# Fitting an antibody to the omega subunit of RNA polymerase

A protein surface that mixes exposed hydrophobic side chains with charges of both signs is awkward to bind: a partner must cover the former without burying the latter unpaired. The omega subunit of bacterial DNA-directed RNA polymerase posed this problem to an antibody Fv.

Target sequence: MNVELIEKARVRVPSIPVLVNLVSKRVRQLNMGERPFVKPLSADEDKSDIALREIADGLLIAEVDFGAIARAEAAHSRWSE

Starting Fv: VH: QVQLVQSGAEVKKPGSSVKVSCKASGGTLDTPLFSWVRQAPGQGLEWMGWIVTFTGNTNYAQKFQGRVIITADESSNTAYMELNSLKSEDTAVYYCAKPGYERTGGIKRVSEGGLDIWGQGTMVTVSS VL: DIVLTQTPLSLPVSLGDQASISCRSSQSLLYSDGNTFLHWYLQKPGQSPKLLIYKVSNRFSGVPDRFSGSGSGTDFTLKISRVEAEDLGVYFCSQNLEGPDETFGAGTKLELK

Predicted structure:
């Protein structure tokens, strides 16, 4: 993995084991053809580097508390406003 | 619940600049991606650009390239849109909007399903 | 550059009518993962736009089931099975196939006859 990108992503995900796991899950998604959220620098860009750039931008986050996120999403009904 | 609160209405002269603010509040799990969309009176929606507050990365619609500057302050969770060299056709309501997160494959990522959180809009009137 | 064309631009209805709004894209909005990146918004008078339907047919949280979306490739339809007063306003389709960049159709005004 690119060291400069690792350092940028670690601002958001300080734990190296957690960061590696998040990158691994995202690389599997990209290998299955899912759309990247950042524009690849080239057609051949390493998918782990794409994932690290997504993490640094905060477009990916580690799974910490799905219950809190689900409650926040359910409590906010855009239609009823 | 994440809310986007924008700065107040402005009246500007042609050739001047305007800077609209958009502050996200009410949640700790909101995305760092802010989009700016405007709507001239009686017209449709026109995407202007986006910023990622964490990195300052931006992308601008071609129409606004060279006139728009989108900035952010991560510590206050605030995005700013500055439009320069104002013309009467820039009279519009300016919205900020952002996507939420979605869960897929055991991770959370920015939603690909459009913009689910919108600010209240800021009317900018450009007149002589 | 992806252009979205909505028809009609104005749709007069009576309450209780079925309404149908079309959106056509200049390019396919289908991505290689099988997702189609076409969304619908409603802007009620004096309000900000609100997301109704994402990725063609998925209703956003809290959206009543009288709203349904369909279509594929370049041709998409939003249907309202029985129009209620709260449904009046302007409907926009949008696309974000190439990232967070988003473009919008010109809108369809749903209004009382």
């Amino acid at each position: 993995m690119n060291v400069e990108l690792i350092e940028k992503a670690r601002v958001r995900v300080p734990s190296i084991p957690v960061l590696v796991n998040l990158v691994s899950k995202r690389v599997r998604q990209l290998n299955m053809g899912e759309r990247p959220f950042v524009k690849p620098l080239s057609a051949d860009e390493d998918k782990s580097d794409i994932a690290l750039r997504e993490i640094a931008d905060g477009l990916l986050i580690a799974e910490v508390d799905f219950g809190a996120i689900a409650r926040a999403e359910a409590a906010h009904s855009r239609w009823s406003e | 619940q994440v809310q986007l609160v924008q700065s107040g209405a402005e009246v500007k002269k042609p050739g001047s600049s305007v800077k609209v603010s958009c502050k996200a509040s009410g949640g700790t799990l909101d995305t760092p991606l802010f989009s700016w969309v405007r709507q001239a009176p009686g017209q449709g929606l026109e995407w202007m650009g986006w910023i990622v507050t964490f990195t300052g990365n931006t992308n601008y619609a071609q129409k606004f390239q060279g006139r728009v500057i989108i900035t952010a302050d991560e510590s206050s969770n605030t995005a700013y849109m500055e439009l320069n060299s104002l013309k009467s056709e820039d009279t519009a309501v300016y919205y900020c909007a952002k996507p939420g997160y979605e869960r897929t494959g055991g991770i959370k990522r920015v939603s690909e399903g459009g913009l689910d959180i919108w600010g209240q809009g800021t009317m900018v009137t450009v007149s002589s | 550059d992806i252009v979205l064309t909505q028809t009609p631009l104005s749709l007069p209805v009576s309450l209780g009518d079925q309404a149908s709004i079309s959106c056509r894209s200049s390019q396919s909005l289908l991505y290689s993962d099988g997702n189609t990146f076409l969304h619908w918004y409603l802007q009620k008078p004096g309000q900000s736009p609100k997301l109704l339907i994402y990725k063609v047919s998925n209703r956003f949280s809290g959206v009543p089931d009288r709203f349904s979306g369909s279509g594929s490739g370049t041709d998409f339809t939003l249907k309202i099975s029985r129009v209620e007063a709260e449904d009046l306003g302007v409907y926009f389709c949008s696309q974000n196939l190439e990232g967070p960049d988003e473009t919008f159709g010109a809108g369809t005004k749903l209004e009382l006859k």

All structures and binding changes described here were computed, not measured. Numbering runs sequentially along each chain, and antibody residues are marked VH or VL.

In the starting model, CDR-H3 paired its backbone with target L59 and I61, while CDR-H2 lay against target D57. The light chain met the target loop around E34 and R35. Each design was compared with its parent, the best design up to that point.

## Design 1: VL F60R

When introduced into the starting binder, VL F60R had little effect on predicted binding. Neither side chain at this CDR-L2 position made a lasting contact with the target, which probably explains the indifference. The change was not kept.

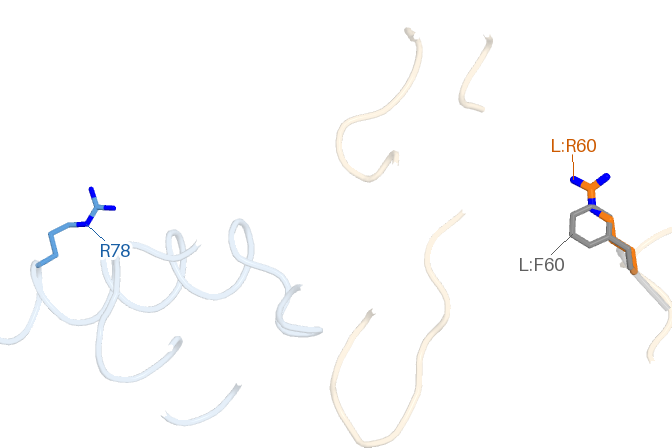
VL F60R near target R78, with the old side chain gray, the new one orange and target residues blue. These views use one predicted model apiece and draw its polar contacts as dashes; a bond that most other predictions lack is treated as absent in the text.

## Design 2: VL D33N

VL D33N yielded a binder predicted to grip the target more firmly. In CDR-L1, the aspartate had rested against target E34, one carboxylate beside another. The neutral asparagine kept that packing and added a hydrogen bond. Relief of charge repulsion was the likely benefit, even though VH E112 now lay near target E34. This design became the parent.

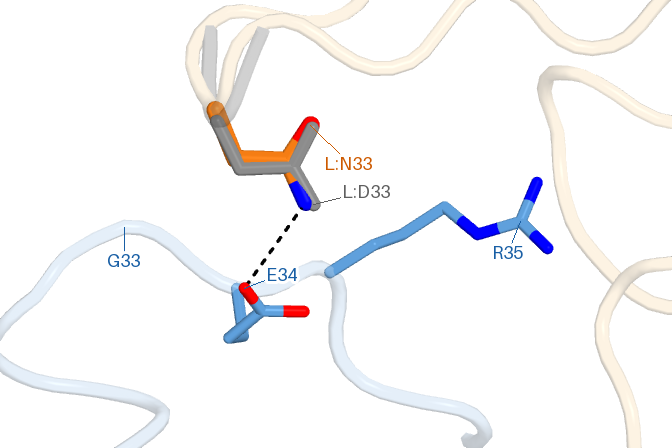
VL D33N with target G33, E34 and R35.

## Design 3: VL G99T and P100F

With VL G99T and P100F in place, predicted binding was stronger. The CDR-L3 glycine had only grazed target R35, and the proline had made no consistent contact. Both replacements packed against target F37, and VH E112 gained packing on target R35. Covering an exposed aromatic ring plausibly helped, although this design could not apportion the credit. Both changes were carried forward.

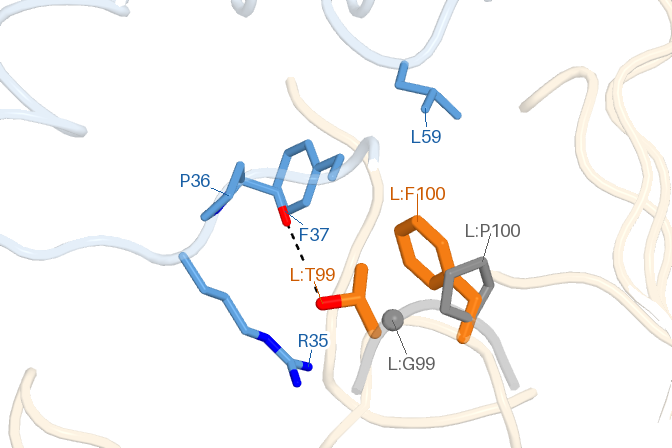
VL G99T and P100F with target R35, P36, F37 and L59.

## Design 4: VH T55Y, Y101G and R103W with VL S32V

Together, VH T55Y, Y101G, R103W and VL S32V severely impaired predicted binding. No reliable bound structure emerged, so only the parent's contacts offered clues. There, VH T55 had hydrogen-bonded to target D57, VH Y101 to the backbone of target G58, and VH R103 had formed a salt bridge with target E63. VL S32 had merely brushed target G33. Replacing several polar anchors at once was probably too costly, and the parent was retained.

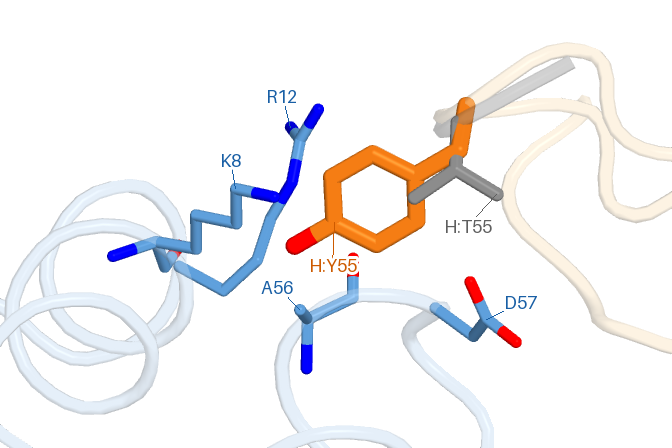
VH T55Y, laid onto the parent's pose, with target K8, R12, A56 and D57.

## Design 5: VH F54I with VL N33D, F37Y and F100T

Combining VH F54I with VL N33D, F37Y and F100T gave a far weaker predicted grip. The CDR-H2 phenylalanine had spanned target R12, D57 and G58, whereas isoleucine reached only R12. VL D33 put an acid back beside target E34 and lost the hydrogen bond, and VL T100 no longer covered target F37. VL Y37 still packed on target R35. Any of the losses could have contributed, and all the changes were discarded.

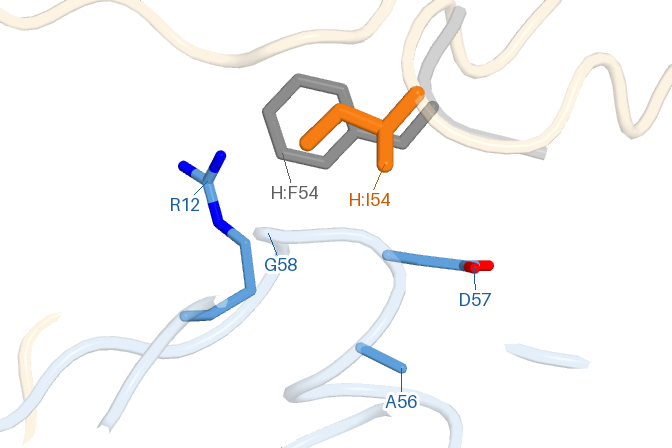
VH F54I with target R12, A56, D57 and G58, the parent laid onto the new pose.

## Design 6: VH R109Y

With VH R109Y in place, predicted binding was weaker than the parent's. This CDR-H3 arginine, although close to the positive target R26, had formed a salt bridge with target E34 and a hydrogen bond with target Q29. Tyrosine kept only the packing on target F37, and the VH T104 backbone also lost its bond to Q29. In this setting, the ring apparently did not repay the lost polar interactions. The parent stood.

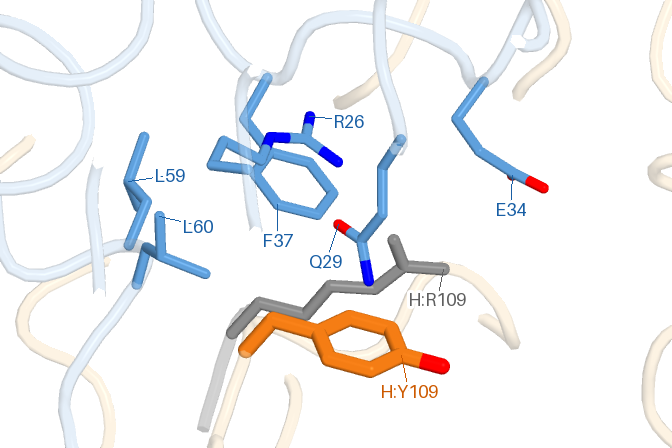
VH R109Y with target R26, Q29, E34, F37, L59 and L60.

## Design 7: VH P32V, R103H and I107L with VL N96F

Introducing VH P32V, R103H, I107L and VL N96F greatly impaired predicted binding. VH H103 replaced the salt bridge to target E63 with a hydrogen bond, and VH E112 lost its packing on target R35. Yet VH V32 still touched target G58, VH L107 still lay against the helix bearing target L22 and K25, and VL F96 kept its backbone bond to R35. The contacts did not readily explain so large a loss. The design was dropped.

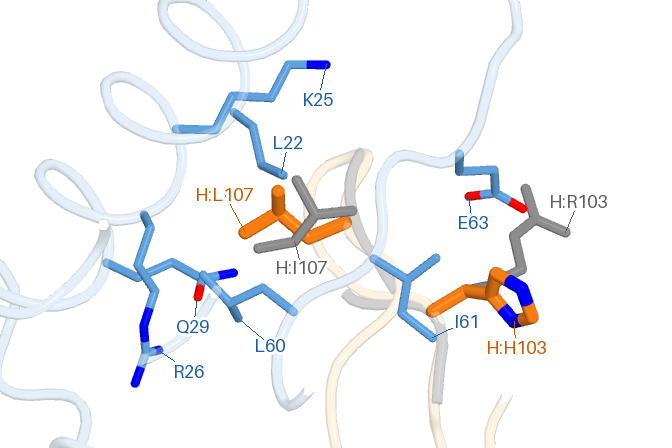
VH I107L and R103H with target L22, K25, R26, Q29, I61 and E63.

## Design 8: VL F100Y

VL F100Y yielded a binder expected to hold the target less firmly. Phenylalanine had packed on target F37, but tyrosine found no stable contact. Its hydroxyl, which is costly to bury without a partner, may have kept the ring off this hydrophobic patch. Phenylalanine was retained.

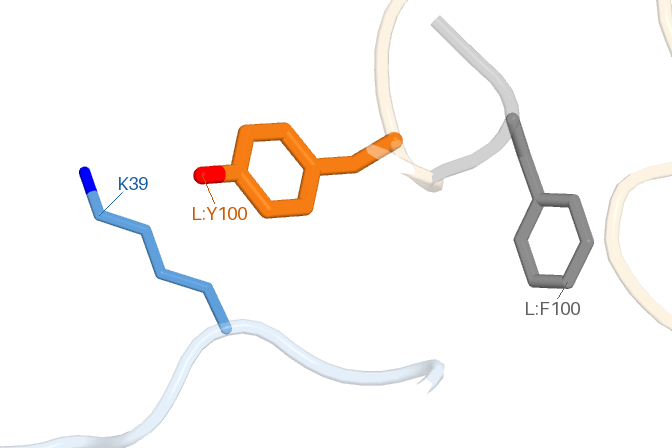
VL F100Y near target K39, the parent laid onto the new pose.

## Design 9: VH E102R with VL T99G

With VH E102R and VL T99G, predicted binding was about the same as the parent's. VH position 102, in CDR-H3, did not engage the target with either charge. The glycine gave up threonine's packing on target F37 at no evident cost, suggesting that VL F100 had supplied most of the gain in design 3. Neither change was adopted.

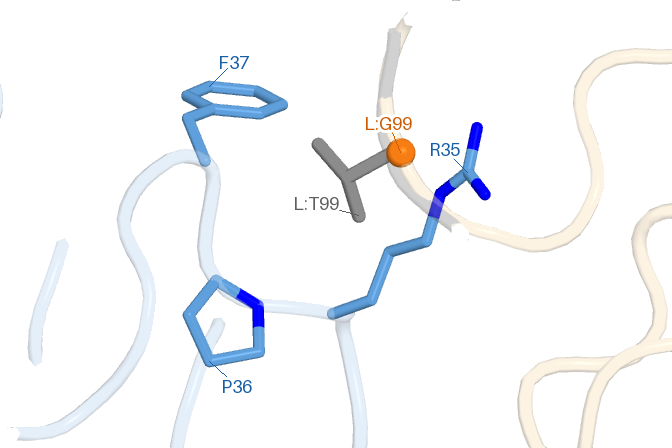
VL T99G with target R35, P36 and F37.

## Design 10: VH L29I and I107H with VL F37L and F100I

In combination, VH L29I, VH I107H, VL F37L and VL F100I sharply impaired predicted binding. VH I29 lost the leucine's contact with target I61, and VH H107 kept target L22 and K25 but not R26 and Q29. The smaller VL side chains still touched target R35 and F37, respectively. Elsewhere, VH T55 left target D57, and VH D30 replaced VH E74 as the partner of target R12. These shifts suggested a disturbed heavy-chain fit, and the parent was kept.

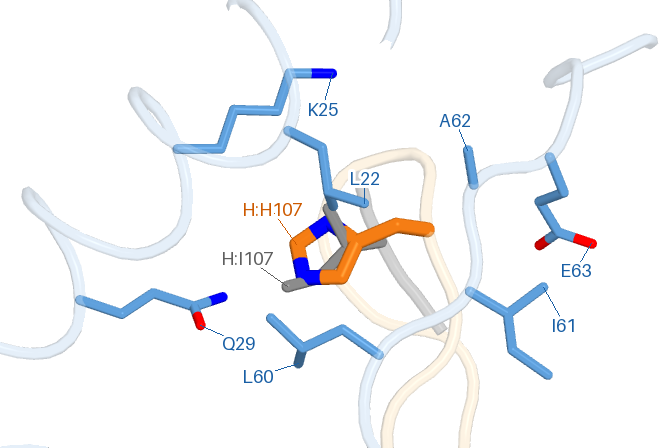
VH I107H with target L22, K25, Q29 and L60 to E63.

## Design 11: VH P32D, F54I and I107N with VL N33L

VH P32D, F54I and I107N with VL N33L yielded a much looser predicted grip. VH D32 traded packing on target G58 for a salt bridge with target R12, while VH E74 lost its own. VH I54 again reached only R12, VH N107 touched only target L22, and VL L33 could not hydrogen-bond to target E34. The new ion pair apparently could not offset the reduced packing. Nothing was carried forward.

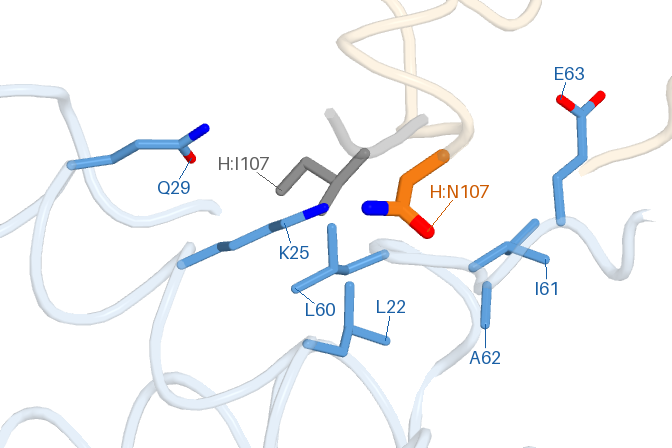
VH I107N with target L22, K25, Q29 and L60 to E63.

## Design 12: VH D116T with VL F37Y

With VH D116T and VL F37Y in place, predicted binding was essentially unchanged. VH position 116, in CDR-H3, stayed clear of the target. In CDR-L1, tyrosine packed on target R35 as phenylalanine had, making VL F37Y an unlikely cause of the loss in design 5. The parent remained.

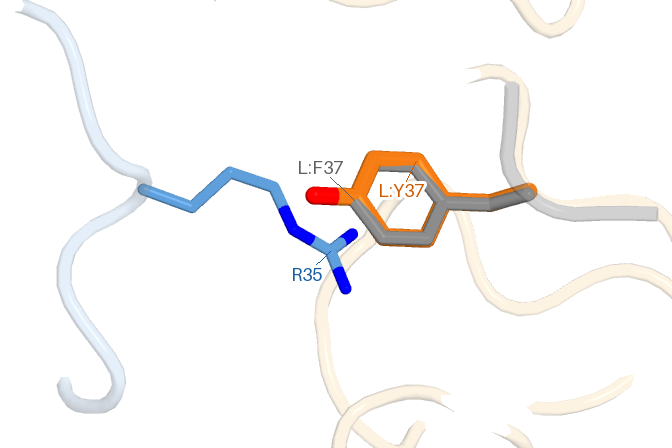
VL F37Y with target R35.

## Design 13: VH G100P, R109Y and D116T with VL F60E

Introduced together, VH G100P, R109Y, D116T and VL F60E improved predicted binding. Only position 109 contacted the target. As in design 6, tyrosine gave up the salt bridge to target E34 and removed a positive charge near target R26. This time, however, it hydrogen-bonded to target Q29 and packed on Q29 and L60 as well as F37.

Because VH R109Y alone had been unfavorable, its companions evidently mattered. Proline restricts the backbone, so VH G100P may have shaped CDR-H3 to seat the ring, but no design isolated that effect. All four changes entered the new parent.

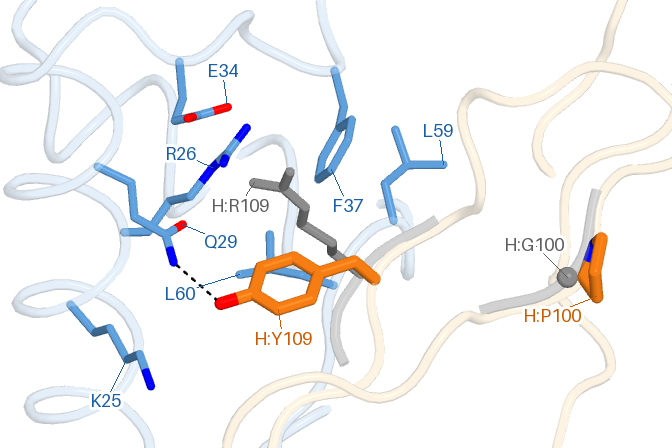
VH R109Y and G100P with target R26, Q29, E34, F37, L59 and L60.

## Design 14: VH F54V, N57Y, I107H and E112D

VH F54V, N57Y, I107H and E112D produced a binder predicted to grip far less firmly. VH V54 lost target R12 and G58, and neither VH Y57 nor VH T55 now hydrogen-bonded to target D57. VH H107 lost target K25, while the shorter VH D112 kept the salt bridge to target R35 but no longer packed on target F37. Loosening both CDR-H2 and CDR-H3 probably explained the decline. The changes were rejected.

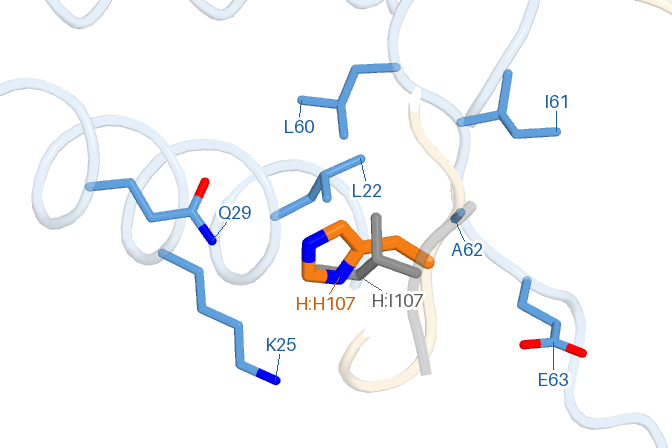
VH I107H with target L22, K25, Q29 and L60 to E63.

## Design 15: VL N33K

With VL N33K in place, predicted binding was about equal to the parent's. Lysine lost the hydrogen bond to target E34 and formed no salt bridge in exchange. This suggested that avoiding an acid here mattered more than the bond itself. Asparagine was kept.

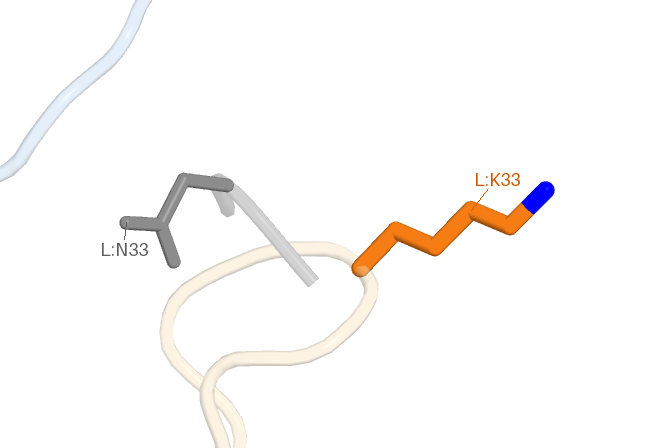
VL N33K, with the parent laid onto the new pose and no target residue close enough to draw.

## The resulting binder

Design 13 was the best overall, with a confidently modelled interface and far stronger predicted binding than the start. It carried VH G100P, R109Y and D116T, and VL D33N, F60E, G99T and P100F.

Final Fv: VH: QVQLVQSGAEVKKPGSSVKVSCKASGGTLDTPLFSWVRQAPGQGLEWMGWIVTFTGNTNYAQKFQGRVIITADESSNTAYMELNSLKSEDTAVYYCAKPPYERTGGIKYVSEGGLTIWGQGTMVTVSS VL: DIVLTQTPLSLPVSLGDQASISCRSSQSLLYSNGNTFLHWYLQKPGQSPKLLIYKVSNRESGVPDRFSGSGSGTDFTLKISRVEAEDLGVYFCSQNLETFDETFGAGTKLELK

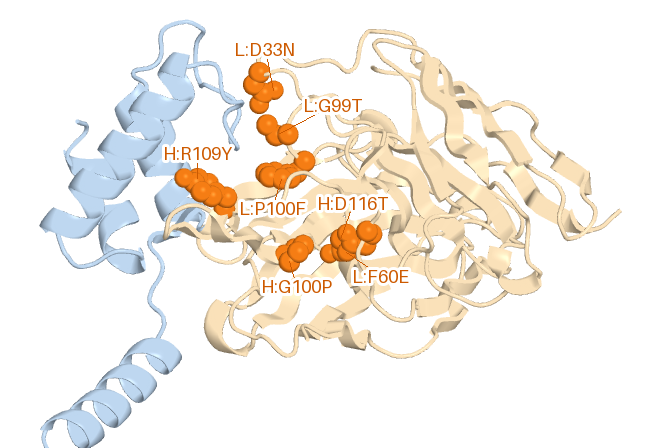
The final complex, with the target pale blue, the binder pale orange and side chains that differ from the start as orange spheres.

## What this target favored

The predictions favored a hydrophobic center built around CDR-H3, whose backbone paired with target L59, I61 and E63. Target F37 was covered by VH Y109, VH V110 and VL F100. Phenylalanine suited VL position 100 better than tyrosine, whereas tyrosine at VH position 109 was favored only with its accompanying changes.

Around this center, the favored designs kept VH I107 against target L22 and K25, VH F54 across target R12, D57 and G58, and the small polar VH T55 and N57 at target D57. VH E74, R103 and E112 paired with target R12, E63 and R35, and an aromatic ring at VL position 37 lay against R35. Support for these choices came from modelled contacts and combined changes, so their individual weights remained uncertain.

The predictions argued against an acid at VL position 33 beside target E34, against shrinking VH F54 or making VH I107 polar, and against replacing several anchors at once.